Designing a minibinder against a Pseudoalteromonas YcgL domain-containing protein

The starting design was a 65-residue minibinder with three helices, two of which rested against the target, a YcgL domain-containing protein from Pseudoalteromonas. All structures and binding effects here are model predictions, and experiments might show something different.

Target sequence: MIPRNKCLELGLPEPNDCQKESNYVLSVISQGLTINTNMARYIGIDDLQDVVCAIKRKGYLFTVEDKEAECPSTGRLTPFPIMVLSMTDEQQALYKNEESRKES

Starting binder sequence: SKLRVSKAEGERLADAFLDWAIDHDPNVDERWALGYLKESFSKASFRVVRRRFLRRLREYRRRNN

Much of the interface lay along a target loop running from C71 to P81. The binder's first helix set W20 and D23 against target R76, and A16 and F17 against target P79, while binder F17, L37, S40 and F41 gathered around target F80. The second helix also reached a helical patch of the target at T37, N38 and R41. This design served as the first template, meaning the best design so far, on which each mutant was built and against which it was judged.

1. L3->E/F41->Q changed two binder loop residues: L3 grazed target F80 and P81, and F41 rested against F80. The result was a large predicted loss, with no reliable placement of the binder. Polar side chains probably made poor partners for the F80 ring, though the two swaps could not be judged separately.

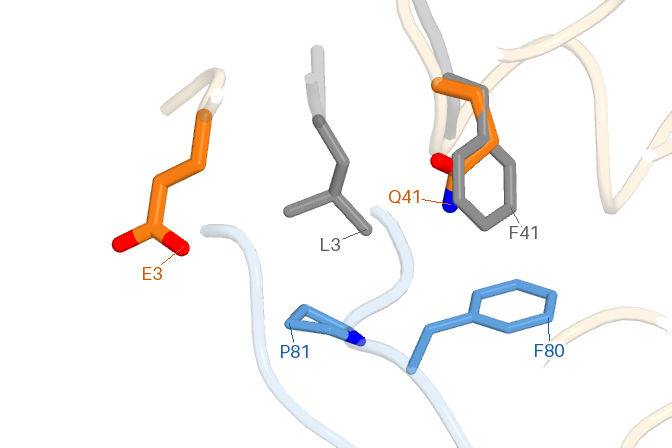
L3->E/F41->Q laid onto the template's pose near target F80 and P81, with old side chains gray, new ones orange and target residues blue. Each close-up shows one of several predicted models, with close polar atoms joined by dashes; the text goes by what most predictions agree on, which may be fewer bonds.

2. F17->L/F41->M replaced two rings that touched target F80, with F17 also meeting target P79 from the first helix. The pair was expected to hurt binding badly, and no convincing complex emerged. Both replacements were hydrophobic, which suggested that this patch needed shape as well as greasiness.

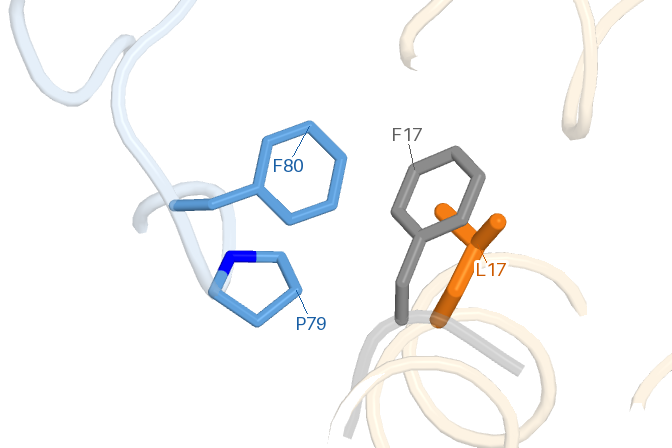
F17->L beside target P79 and F80.

3. F17->L/D23->S combined the same leucine swap, next to target P79 and F80, with a change to the aspartate that formed a salt bridge with target R76. The predicted loss was large, and the binding geometry was uncertain. Serine lacks the charge for that bridge, so two footholds of the first helix may have weakened together.

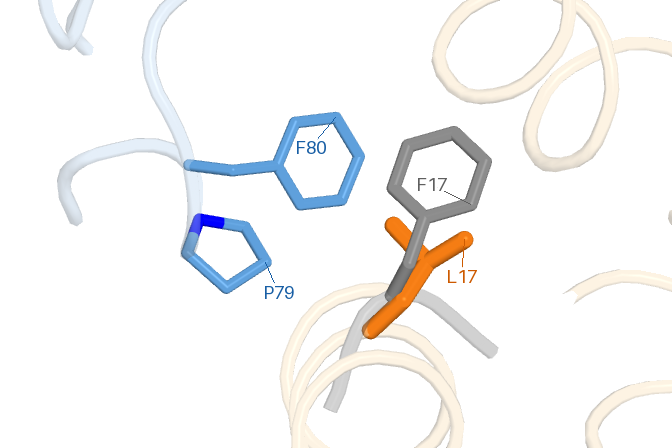
The F17->L swap with target P79 and F80.

4. A16->R/F41->V altered a small first-helix residue lying against target P79 and the loop ring on target F80. This mutant was expected to hurt greatly, and it could not be placed with confidence. Arginine may have crowded the proline, while valine may have been too short to cover F80.

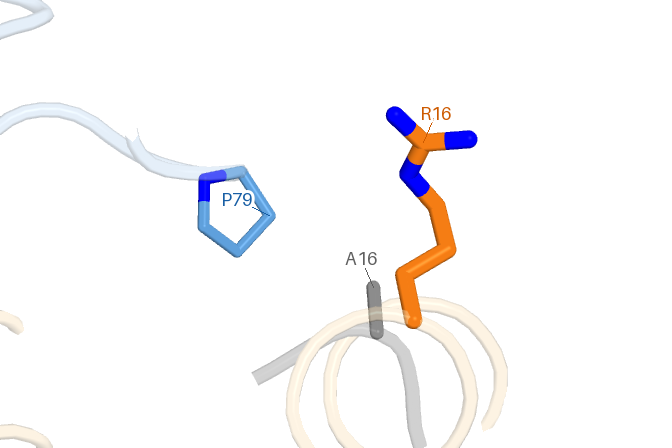
A16->R next to target P79.

5. W20->F/E39->H changed both contacting helices. W20 had touched target N38, C71, R76, T78 and P79 and hydrogen-bonded to the backbone of R76 and L77. E39 had hydrogen-bonded to target T37, close to the like charge of target D47. A large predicted gain made this the new template. F20 gave up the backbone bonds and N38 but lay along target C71 and R76 through P79, while H39 hydrogen-bonded to target D66 and touched M83. A better ring fit, relief of charge repulsion or the new hydrogen bond could each have contributed.

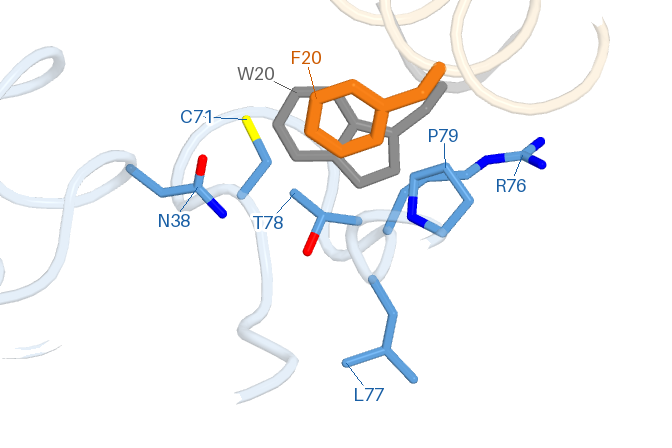
W20->F among target N38, C71, R76, L77, T78 and P79.

6. K2->R/F17->N swapped a loop lysine with no lasting target contact and the ring on target P79 and F80. The outcome was a large predicted loss, without a dependable bound structure. Placing a small polar amide against two nonpolar rings seemed the likelier cause, although it was not tested alone.

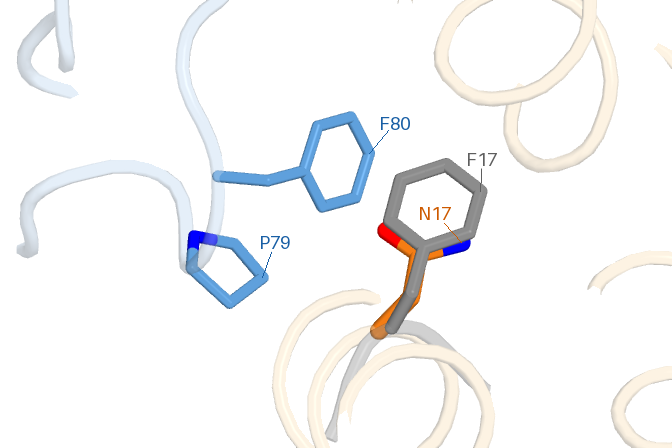
F17->N facing target P79 and F80.

7. S40->A/F41->Y changed two neighbors touching target F80, of which S40 also hydrogen-bonded to the backbone of target P81. Together they were expected to hurt severely, and the binder's position was unresolved. Alanine removed a bonding hydroxyl and tyrosine added one where it may not have fitted, so either could have been responsible.

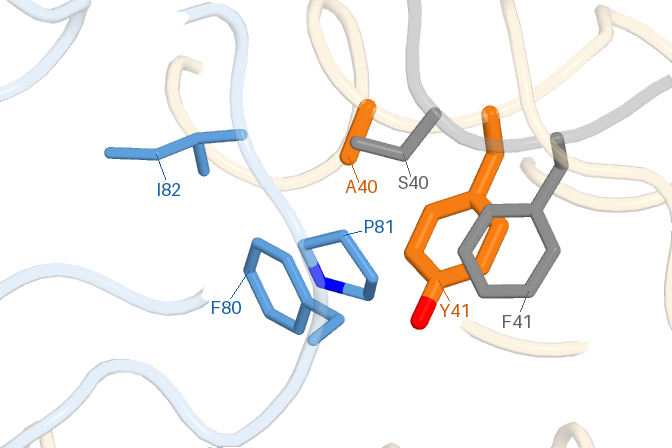
S40->A/F41->Y near target F80, P81 and I82.

8. H39->Q/S40->N replaced the histidine that met target D66 and M83 and the serine that met target F80 and P81. A large predicted loss followed. Q39 bonded to the backbone of target D46 instead, and N40 still touched F80 but lacked the P81 hydrogen bond. The binder's N-terminus gained contacts, while its A16 left target P79 and its Y36 left target T37. The amides apparently could not reproduce the old bonding geometry.

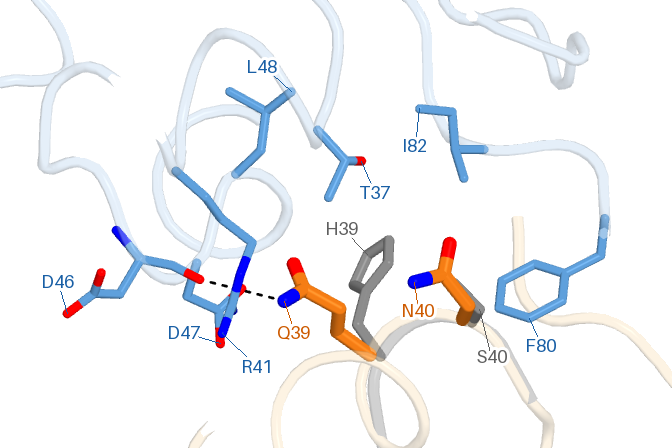
H39->Q/S40->N, with the old binder laid onto the new pose, near target T37, R41, D46, D47, L48, F80 and I82.

9. F20->Y/D23->G altered the ring lying along target C71 and R76 through P79, plus the salt-bridge partner of R76. The mutant was expected to hurt a great deal and gave no trustworthy complex. Glycine removed the charge and may have loosened the helix, while tyrosine's hydroxyl may have been awkward to bury.

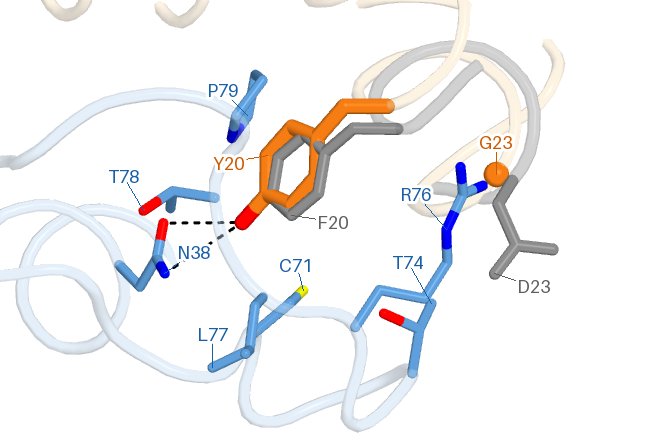
F20->Y/D23->G with target N38, C71, T74 and R76 through P79.

10. F17->Y/S40->T slightly enlarged two residues flanking target F80, one also touching target P79 and the other bonded to target P81. The predicted loss was large, leaving no clear binding arrangement. The additions were only a hydroxyl and a methyl group, hinting at little spare room in at least one of these spots.

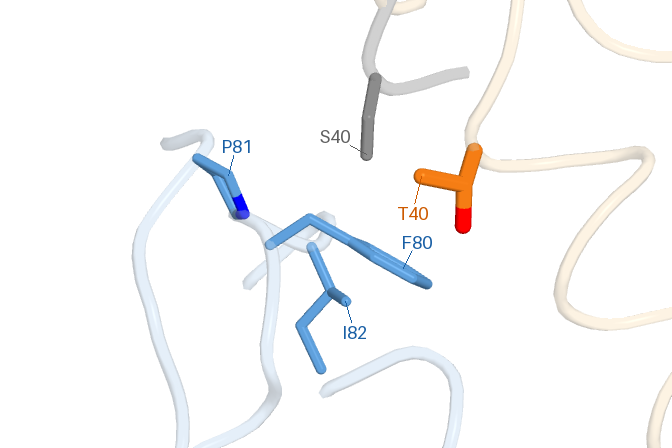
S40->T beside target F80, P81 and I82.

11. F17->L/Y36->S shrank the ring on target P79 and F80 and the second-helix tyrosine, which touched target T37, R41, F80 and I82 and hydrogen-bonded to N38. This was expected to hurt substantially. L17 kept both partners, and S36 kept N38, F80 and I82 but lost T37 and R41. Binder A16 also lost its contact, and W32 and H39 lost hydrogen bonds. The smaller side chains probably filled the interface less completely.

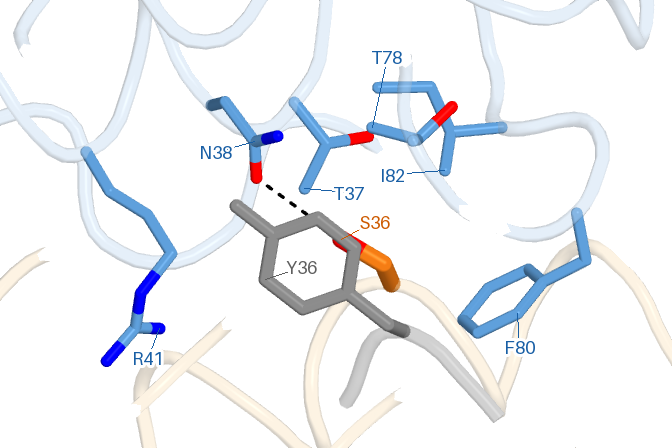
Y36->S among target T37, N38, R41, T78, F80 and I82.

12. H24->A/S42->A replaced a first-helix histidine that by now only brushed target C71, S73 and T74, and a loop serine without a steady target partner. The pair was expected to help and became the template. Neither alanine made firm contact, but binder D19 and D25 formed salt bridges with target R76 and R41, respectively, while binder W32 lost its backbone hydrogen bond to R41. Trimming the rim may have let neighboring residues settle more favorably.

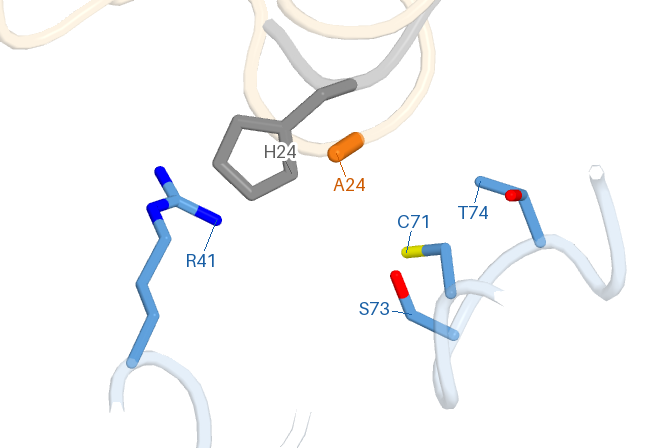
H24->A near target R41, C71, S73 and T74.

13. D23->Q/Y36->L changed the aspartate that touched target T74 and paired with R76, and the tyrosine spanning target T37, N38, F80 and I82. It brought a large predicted loss. Q23 held R76 through a hydrogen bond in place of the salt bridge, and L36 reached only I82. A new bridge from binder D29 to target R41 seemingly could not repay the lost charge pair and aromatic coverage.

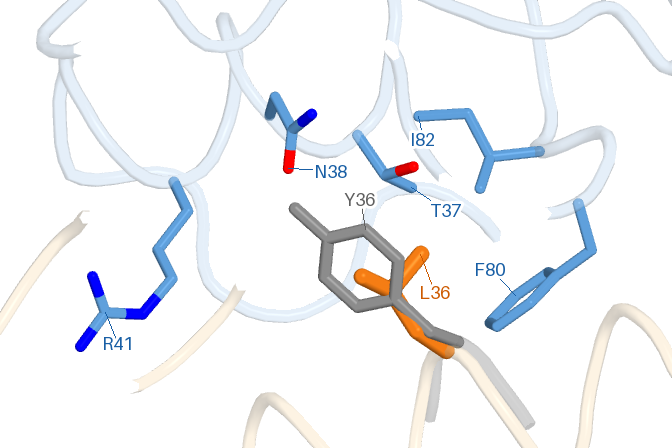
Y36->L with target T37, N38, R41, F80 and I82.

14. E11->L/R55->L replaced charged residues in the first and third helices, neither in regular contact with the target. The result was a predicted gain, and both swaps joined the template. The leucines also stayed off the interface. Binder D19 and D25 lost their salt bridges, D19 and W32 gained backbone hydrogen bonds to target R76 and R41, respectively, and binder Y36 touched R41. These trades did not clearly explain the gain, though leucine may have steadied the helices.

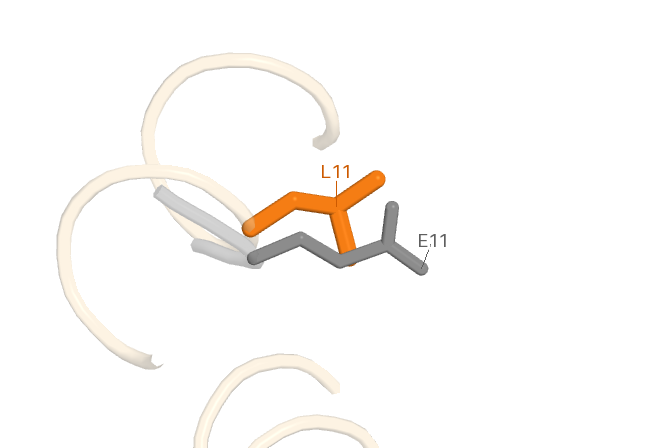
E11->L, with no target residue close enough to be drawn.

15. F20->W/H39->E restored two starting residues, replacing the phenylalanine along the target loop and the histidine at target D66 and M83. The reversal was expected to hurt sharply. W20 regained its bonds to the backbone of target R76 and L77, and E39 its bond to target T37, while binder Y36 lost target F80. Extra hydrogen bonds thus did not guarantee a better prediction. As in mutant 5, ring fit or the charge at position 39 may have mattered more.

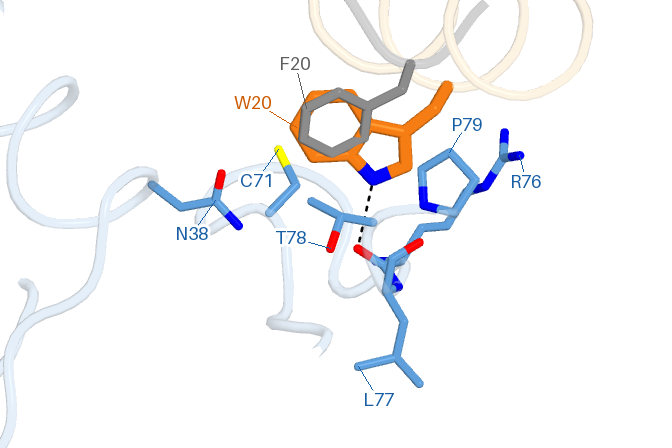
F20->W among target N38, C71, R76, L77, T78 and P79.

16. A24->G/F41->W changed the alanine skimming target C71, S73 and T74 and the phenylalanine against target F80. The predicted loss was large, and no credible docking was found. Glycine may have frayed the first helix, or tryptophan may have been too bulky beside F80.

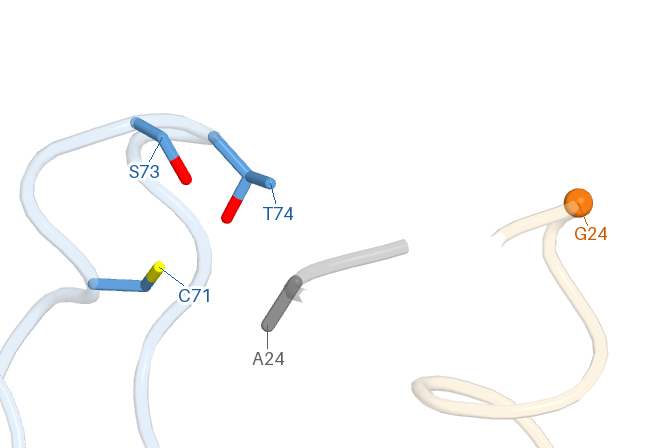
A24->G laid onto the template's pose near target C71, S73 and T74.

17. L13->K/D23->N replaced a first-helix leucine now resting on target P79 and the aspartate paired with target R76. These swaps were expected to hurt heavily, and the new contacts could not be read reliably. Both made the helix more positive near a target arginine, and lysine probably suited the nonpolar proline poorly.

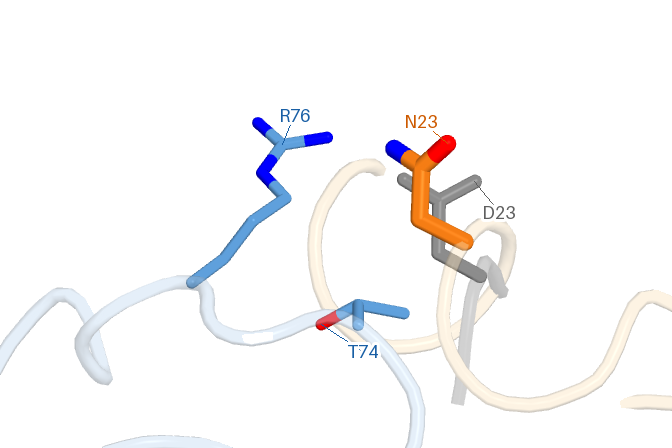
D23->N beside target T74 and R76.

18. L13->E/S40->G changed the same leucine on target P79 and the serine that touched target F80 and bonded to P81. The mutant showed a large predicted loss and no well-defined complex. Glycine has no hydroxyl to offer, and with either charge at position 13 appearing in a losing pair, that site plausibly needed a nonpolar side chain.

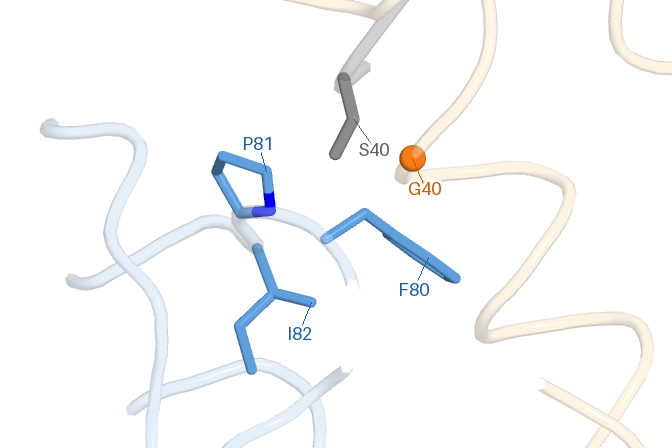
S40->G near target F80, P81 and I82.

The best design overall was mutant 14, which carried E11->L/W20->F/H24->A/E39->H/S42->A/R55->L. It represented a large predicted gain over the start, and its interface was modelled with confidence.

Final binder sequence: SKLRVSKAEGLRLADAFLDFAIDADPNVDERWALGYLKHSFAKASFRVVRRRFLLRLREYRRRNN

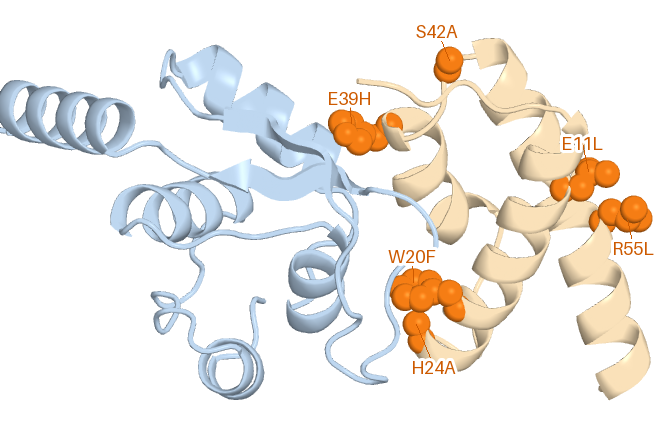
The final complex, with the target pale blue, the binder pale orange and side chains that differ from the start shown as orange spheres.

For this target, the predictions favored a closely fitted nonpolar surface over its P79 and F80. Binder L13, A16 and F17 covered the proline, while F17, Y36, L37, S40 and F41 surrounded the phenylalanine. They also favored phenylalanine at binder position 20, along the target loop, together with histidine at 39, facing target D66 and M83. The polar anchors were an aspartate at 23 for target R76, a small serine at 40 for the backbone of target P81, and a tyrosine at 36 that combined broad packing with a hydrogen bond to target N38. Outside this core, alanines at 24 and 42 and leucines at 11 and 55 were expected to help.

The predictions argued against charge at binder positions 13 and 16, smaller side chains at 36, neutralizing D23, and the tryptophan and glutamate pairing at 20 and 39. Every mutant that altered binder F17, S40 or F41, even conservatively, was a large predicted loss, as was every one that put glycine in a helix. Because all swaps came in pairs, these preferences describe recurring patterns, and the share owed to any single residue remained uncertain.